The target is small ribosomal subunit protein uS11 from Holosporaceae.

Target sequence: MSKKKRVGVKKKSVHKSGKVYIKATSNNTIMTLVSNETKQVIAWCSPGVVNIKGSRKSTPYAAQTAANKLSEKMHEFGMVEVDIVLVGLGSGRDSAMKAIQGNGFRINSVEDRTSFPHNGCKLPRRPRV

Starting nanobody, numbered sequentially rather than by an antibody scheme: QVQLVESGGGLVQAGGSLRLSCAASGYTLSIAQAGWFRQAPGKEREGVAAMLDFFGKTLYADSVKGRFTISRDKGKNTVYLQMDSLKPEDTATYYCAAIVRDSGGGLRDHWGQGTQVTVSS

Predicted complex (target, then binder):
């Protein structure tokens, strides 16, 4: 009963650390998993397989579901930690990151490469407070 | 329905070159992301090159960096892999993969059926 779990649960690989590129727009969240050890693209995922009806209310849910699918692949390789690179301010952004974290991966770094105007422009959108 | 079809595989001697093509057909609005993967018998599938257009990045596995070049035809939904300085270790079935935007604004990944590349010494 005990030892068969180790053999049948995950495969051995060199891919212990990954980098996840997350593009989050208002309607789409694309995730691409790259091995830090080999620079190979291991997998990618989009929410198209989750929500076909085009409802914008389901965008964070679709991103969460896609991230969970990507996390299954990460577990298959025995990956334990990830770096995250973000582009975009879409609603799936936080949901994707939270899903990866909730699947037990240590997030070592987060890099936000979202393009902003040069020379000190700030994110607007503050309430008057 | 989107279909990806690879071509350009074959037998080549070590040190030679091949250019793989991947044509997208069907009702597609755009390719959002594309890449090439390979699998040799008894080995796991590995990604060798990808274009991540949203990040302005082109990625190569360390095993092929400097020898392989991924590119795209601007006027067609066609992706290429130029493979130079081929080694017997590059022998594998090569698959094209892409994330495609459909008419409903959804994103879905698609895979080709693969093309064989054999590099003899």
């Amino acid at each position: 009963m005990s030892k068969k779990k180790r053999v049948g649960v995950k495969k051995k690989s060199v891919h212990k650390s990954g980098k996840v590129y997350i593009k989050a727009t208002s309607n789409n969240t694309i995730m691409t998993l790259v091995s830090n050890e080999t620079k190979q693209v291991i997998a990618w995922c989009s929410p198209g397989v989750v929500n076909i009806k085009g409802s914008r209310k389901s965008t964070p849910y679709a991103a969460q579901t896609a991230a969970n699918k990507l996390s299954e692949k990460m577990h298959e390789f025995g990956m334990v930690e990830v770096d995250i690179v973000l582009v975009g301010l879409g609603s799936g952004r936080d949901s994707a990151m939270k899903a990866i974290q909730g699947n037990g991966f240590r997030i070592n770094s987060v890099e936000d490469r979202t393009s902003f105007p040069h020379n000190g422009c700030k994110l607007p959108r503050r309430p008057r407070v | 329905q989107v279909q990806l079809v690879e071509s350009g595989g074959g037998l080549v001697q070590a040190g030679g070159s091949l250019r793989l093509s991947c044509a997208a057909s069907g009702y597609t609005l755009s390719i959002a992301q594309a890449g090439w993967f390979r699998q040799a018998p008894g080995k796991e599938r590995e990604g060798v090159a990808a274009m991540l257009d949203f990040f302005g990045k082109t990625l190569y596995a360390d095993s092929v960096k400097g020898r392989f070049t991924i590119s795209r035809d601007k006027g067609k939904n066609t992706v290429y892999l130029q493979m130079d300085s081929l080694k017997p270790e590059d022998t594998a079935t090569y698959y094209c993969a892409a994330i495609v935007r459909d008419s409903g604004g959804g994103l879905r990944d698609h895979w080709g059926q693969g093309t064989q590349v054999t590099v003899s010494s």

All the structures and outcomes here are computed predictions, and none comes from an experiment.

The first candidate changes Ala97 to Leu in the nanobody's CDR3 and ranks far lower than the starting design, which remains the template. Ala97 rests against the target's Trp44, and with leucine there the model finds no convincing binding pose. The likely reading is that a methyl group fits beside the indole ring, while a longer, branched side chain crowds it.

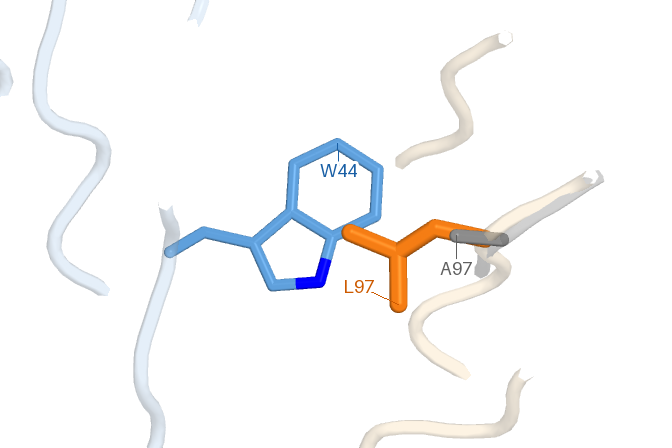
Ala97 to Leu beside target Trp44, overlaid on the earlier pose, with the old side chain gray, the new one orange and the target blue. Here and below, any dashes link polar atoms that lie close in one sampled model; the text counts only contacts that most of the models share.

Phe54 to Ala, in CDR2, ranks higher and becomes the template. The phenylalanine lies against the target's Lys23 and Ile30, whereas alanine reaches only Lys23. Lost contact does not itself explain a gain, though the smaller residue may let the loop settle more comfortably.

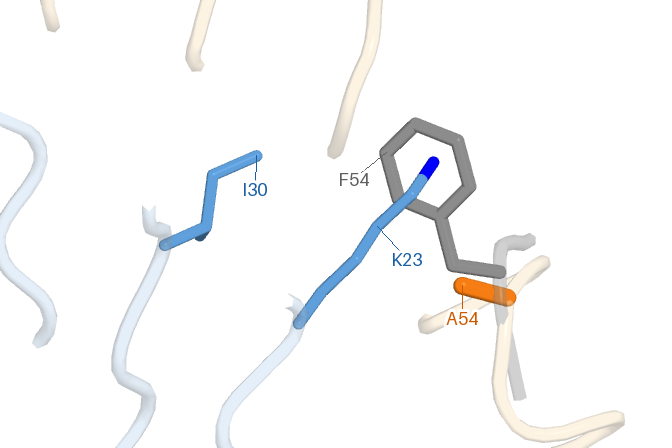
Phe54 to Ala, with target Lys23 and Ile30.

Next come Ile99 to Ala and Gly105 to Ser, both in CDR3. The pair ranks far lower, and no reliable pose emerges. In the template, Ile99 covers the target's Ile30, Trp44 and Ser46, while Gly105 has no consistent partner. Lost hydrophobic packing is the natural suspect, but the serine could contribute.

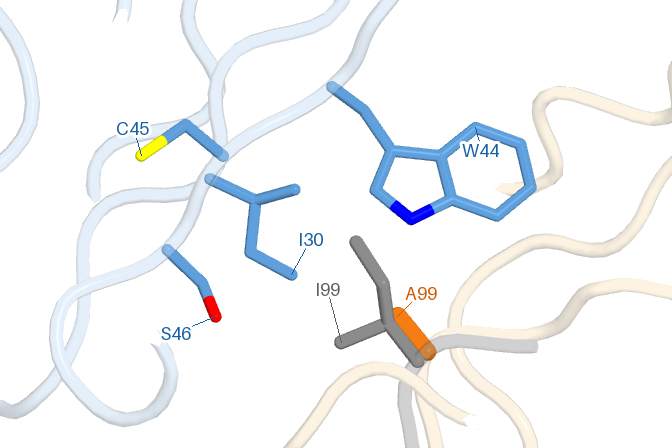
Ile99 to Ala, with target Ile30, Trp44, Cys45 and Ser46.

Combining Ile99 to Met, Gly105 to Ser and Leu107 to Val ranks lower. Of isoleucine's partners, methionine keeps only Trp44, and Ser105 merely grazes the target's Gly48. Residue 107 trades target Asn28 for Ile30 and a backbone hydrogen bond to Ser46. Isoleucine's branched shape may suit this patch better than a flexible chain, although the replacements cannot be separated.

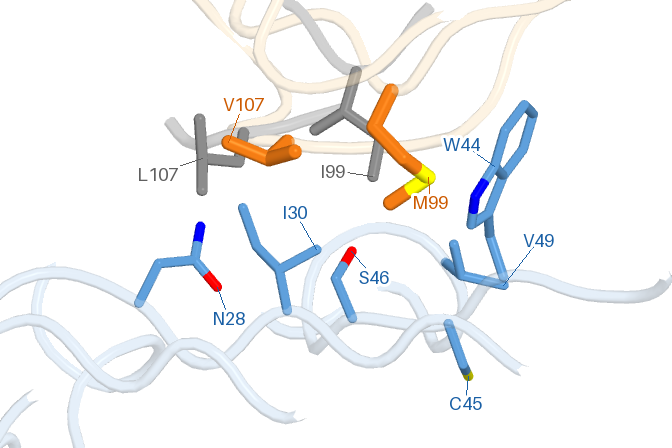
Leu107 to Val and Ile99 to Met, with target Asn28, Ile30, Trp44 and Ser46.

With Phe55 to Ser in CDR2 and Asp109 to Ser in CDR3, the candidate ranks far lower and has no dependable pose. Phe55 spreads across the target's Tyr21, Ile22, Lys23, Val85, Leu86 and Val87, a largely hydrophobic strand surface that a small polar residue could hardly cover. Asp109 only brushes target Trp44 and Ser46, so the missing ring seems the likelier cause.

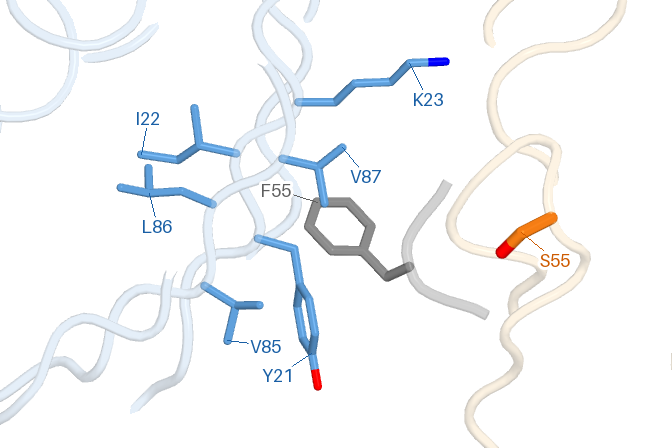
Phe55 to Ser, overlaid on the earlier pose, with target Tyr21 to Lys23 and Val85 to Val87.

Leu59 to Ala in CDR2, together with Arg108 to Phe in CDR3, ranks far lower. The model cannot place this nanobody with confidence. Both original residues make only light contact, Leu59 with target Tyr21, Val34 and Val41, and Arg108 with Ser46 and Gly48, which does little to explain so large a drop.

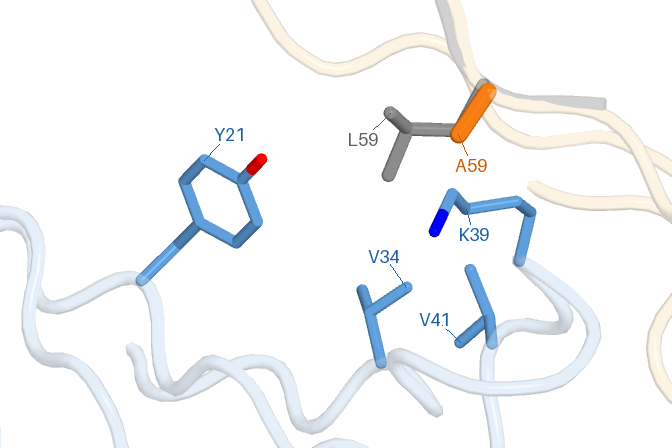
Leu59 to Ala, overlaid on the earlier pose, with target Tyr21, Val34, Lys39 and Val41.

A candidate carrying Lys57 to Leu and Thr58 to Leu in CDR2 ranks higher, and both replacements join the template. Lys57 lies on the target's Tyr21 but brings a positive charge close to its Arg113. Leucine keeps the packing without the charge, which plausibly accounts for the gain, even as the binder's Phe55 loses touch with target Leu86. Residue 58 has no stable contact before or after, and its share is unknown.

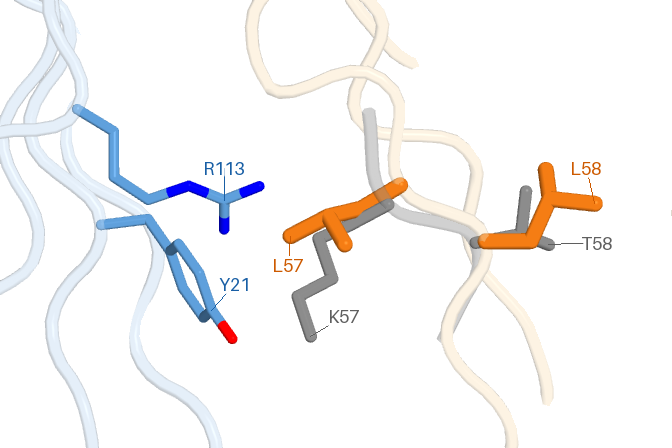
Lys57 to Leu and Thr58 to Leu, with target Tyr21 and Arg113.

Changing Leu52 to Tyr and Leu59 to Ile in CDR2, plus Arg101 to Ser in CDR3, gives a candidate that ranks far lower and lacks a credible pose. Leu52 sits against the target's Tyr21 and Thr32, where a phenol ring may be too bulky. Leu59 and Arg101 touch the target only lightly, but neither replacement can be cleared of blame.

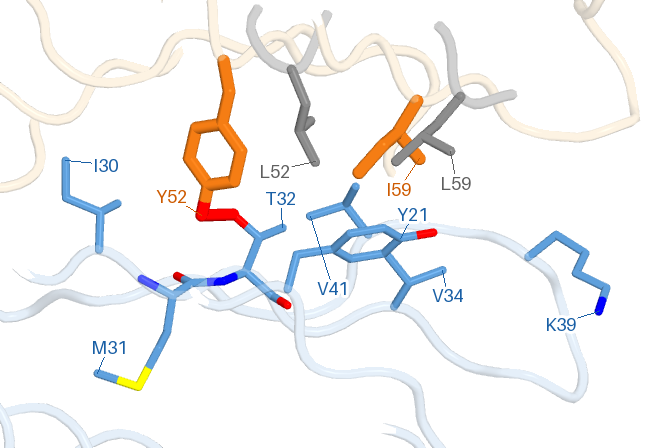
Leu52 to Tyr and Leu59 to Ile, with target Tyr21, Thr32, Val34 and Val41.

Ala97 to Leu, now paired with Arg101 to Gln, ranks far lower. Leucine reaches the target's Ile30 as well as Trp44, and Gln101 hydrogen-bonds to the target backbone at Lys39, but the pose has shifted. In the framework, Phe37 loses target Val41 and Glu44 loses its hydrogen bonds to target Ser13. This again suggests that the original arrangement has no room for leucine at 97.

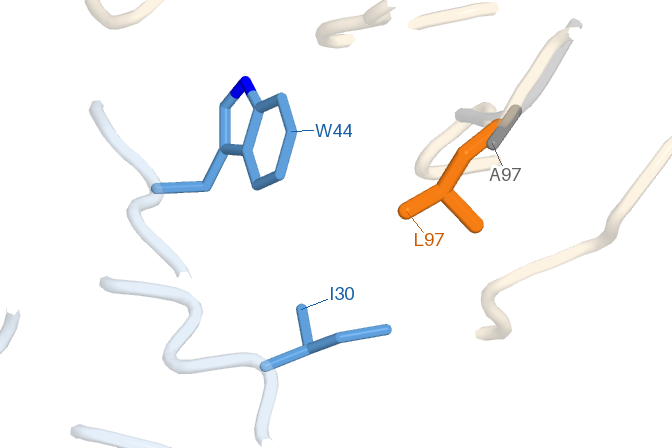
Ala97 to Leu beside target Ile30 and Trp44, with the old binder overlaid on the new pose.

The combination of Leu52 to Arg, Leu59 to Tyr and Asp109 to Ala also ranks far lower, with no trustworthy pose. Arginine puts a long, charged chain where leucine meets target Tyr21 and Thr32, tyrosine adds bulk near Val34 and Val41, and alanine replaces a residue that skims Trp44. Crowding along CDR2 is a reasonable guess.

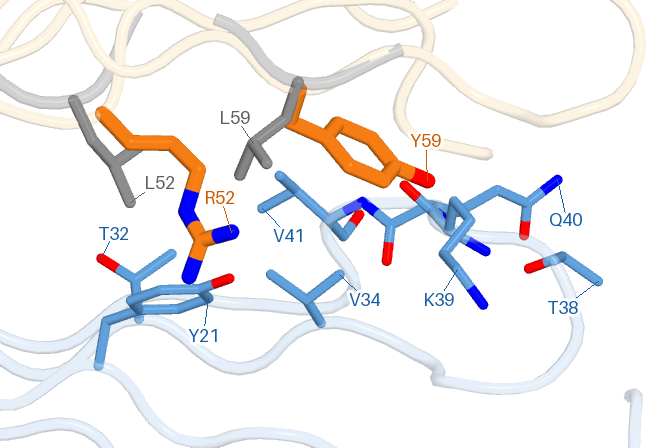
Leu52 to Arg and Leu59 to Tyr, overlaid on the earlier pose, with target Tyr21, Thr32, Val34 and Val41.

Asp53 to Pro in CDR2, with Arg101 to Glu and Gly106 to Arg in CDR3, ranks higher, so the template takes all three. None of the new residues holds a lasting target contact, and Arg101's faint touch on target Asn28 disappears. The contacts leave this gain unexplained, though proline and the removal of a glycine could both restrict loop flexibility.

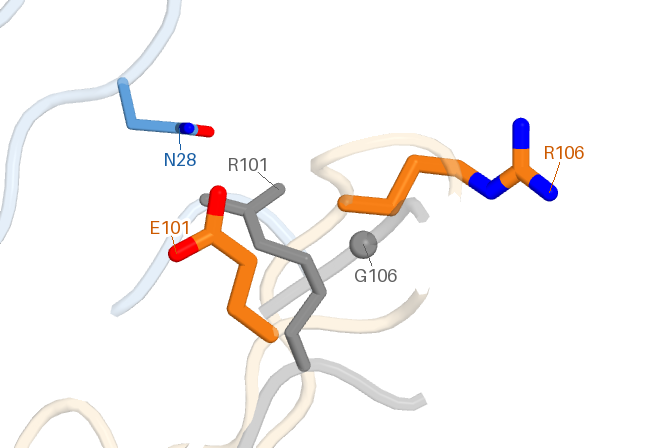
Gly106 to Arg and Arg101 to Glu, with target Asn28.

Making Phe55 to Leu alongside Gly105 to Pro ranks lower. Leucine retains the target's Tyr21 and Val87 but lets go of Ile22, Lys23 and Val85. Gly105 now has a backbone hydrogen bond to target Asn28, which is lost with proline, a residue with no amide hydrogen. Either loss could outweigh the backbone hydrogen bond that the binder's Leu107 gains to target Ser46.

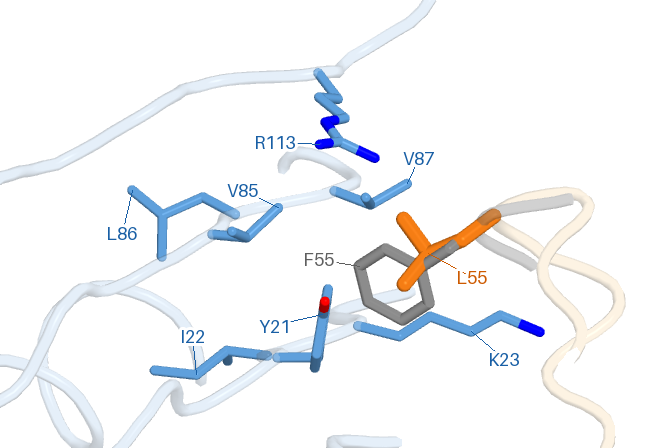
Phe55 to Leu, with target Tyr21 to Lys23, Val85 to Val87 and Arg113.

Phe55 to Tyr, Leu59 to Gln and Leu107 to His together rank far lower. Tyrosine hydrogen-bonds to the target backbone at Tyr21 and Lys23 but leaves Val85, while glutamine meets Val34 and Val41 and bonds to the backbone of Lys39. Histidine gives up Leu107's packing on target Pro47 and its backbone pairing with Gly48. In the framework, Gly47 loses its backbone bond to target Val41, and Glu44 its bond to Ser13. The new polar contacts apparently do not make up for the lost ones.

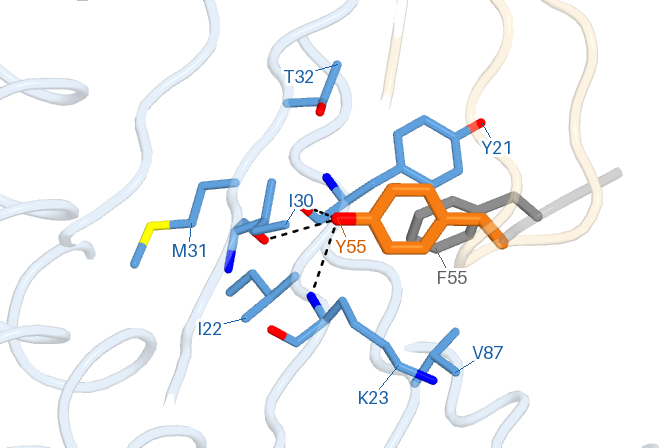
Phe55 to Tyr, with target Tyr21, Ile22, Lys23 and Val87.

When Leu52 to Phe accompanies Ala54 to Thr, the candidate ranks far lower. Phe52 keeps target Tyr21 and Thr32, and Thr54 adds a hydrogen bond to Lys23 and packing on Val87. Farther away, however, the binder's Gly47 and Leu107 lose their backbone bonds to target Val41 and Gly48, and Ile99 leaves Ser46. Extra bulk in CDR2 may keep the rest of the nanobody from seating properly.

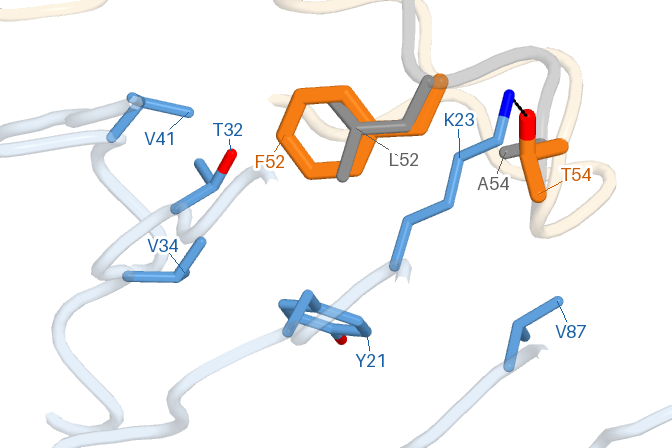
Leu52 to Phe and Ala54 to Thr, with target Tyr21, Lys23, Thr32 and Val87.

On its own, Phe55 to Ile ranks far lower. Isoleucine holds the target's Tyr21, Lys23 and Val87 but misses Ile22 and Val85. The binder's Leu52 also comes off target Tyr21 and its Asp62 stops packing on Thr38, although Ala50 picks up Val41. This isolated replacement suggests that hydrophobicity is not enough here and that the flat ring matters.

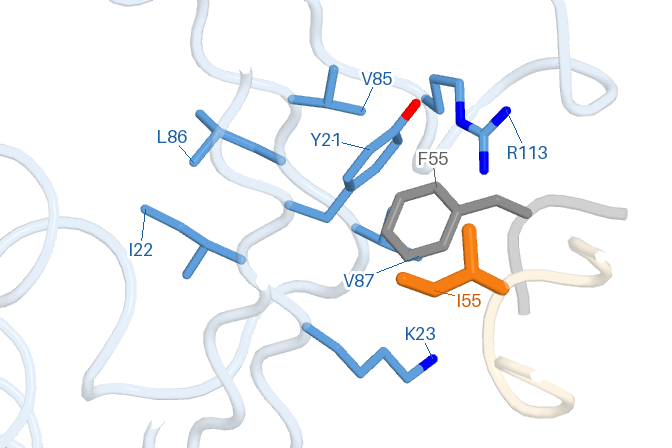
Phe55 to Ile, with target Tyr21 to Lys23, Val85 to Val87 and Arg113.

The best design carries Asp53 to Pro, Phe54 to Ala, Lys57 to Leu, Thr58 to Leu, Arg101 to Glu and Gly106 to Arg. It ranks far higher than the start, and its predicted interface is confident.

Final sequence: QVQLVESGGGLVQAGGSLRLSCAASGYTLSIAQAGWFRQAPGKEREGVAAMLPAFGLLLYADSVKGRFTISRDKGKNTVYLQMDSLKPEDTATYYCAAIVEDSGGRLRDHWGQGTQVTVSS

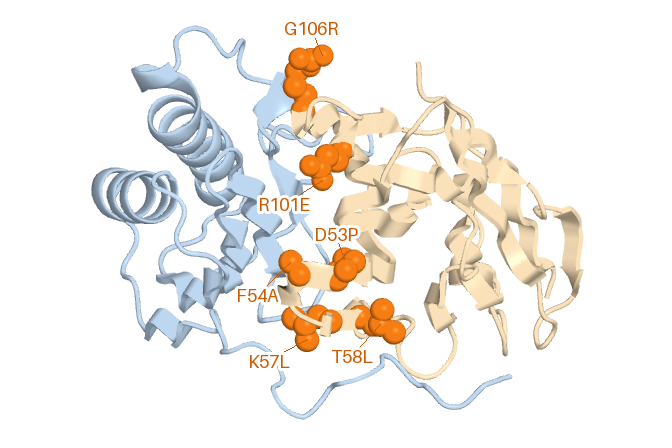
The final complex, with the target pale blue, the binder pale orange and the side chains that differ from the start as orange spheres.

Against this target, the predictions favor a CDR2 with phenylalanine at 55 on the strand surface around target Tyr21 and Val87, leucine at 52, a small residue at 54 and an uncharged, hydrophobic one at 57, near target Arg113. In CDR3 they favor little bulk at 97 beside target Trp44. Ile99, Gly105 and Leu107, like Leu59 in CDR2, also look worth keeping, though they were only changed in combinations.

The modelled interface further rests on the binder's Gln33, Phe37 and Asp109 around target Trp44, on Glu44 and Glu46 bonding to target Ser13 and Gln40, and on the backbone bonds from Gly47 and Asp62 to target Val41 and Thr38. The predictions argue against enlarging 52, 54 or 97, giving up the ring at 55, and adding local contacts at the cost of the backbone pairing across the interface.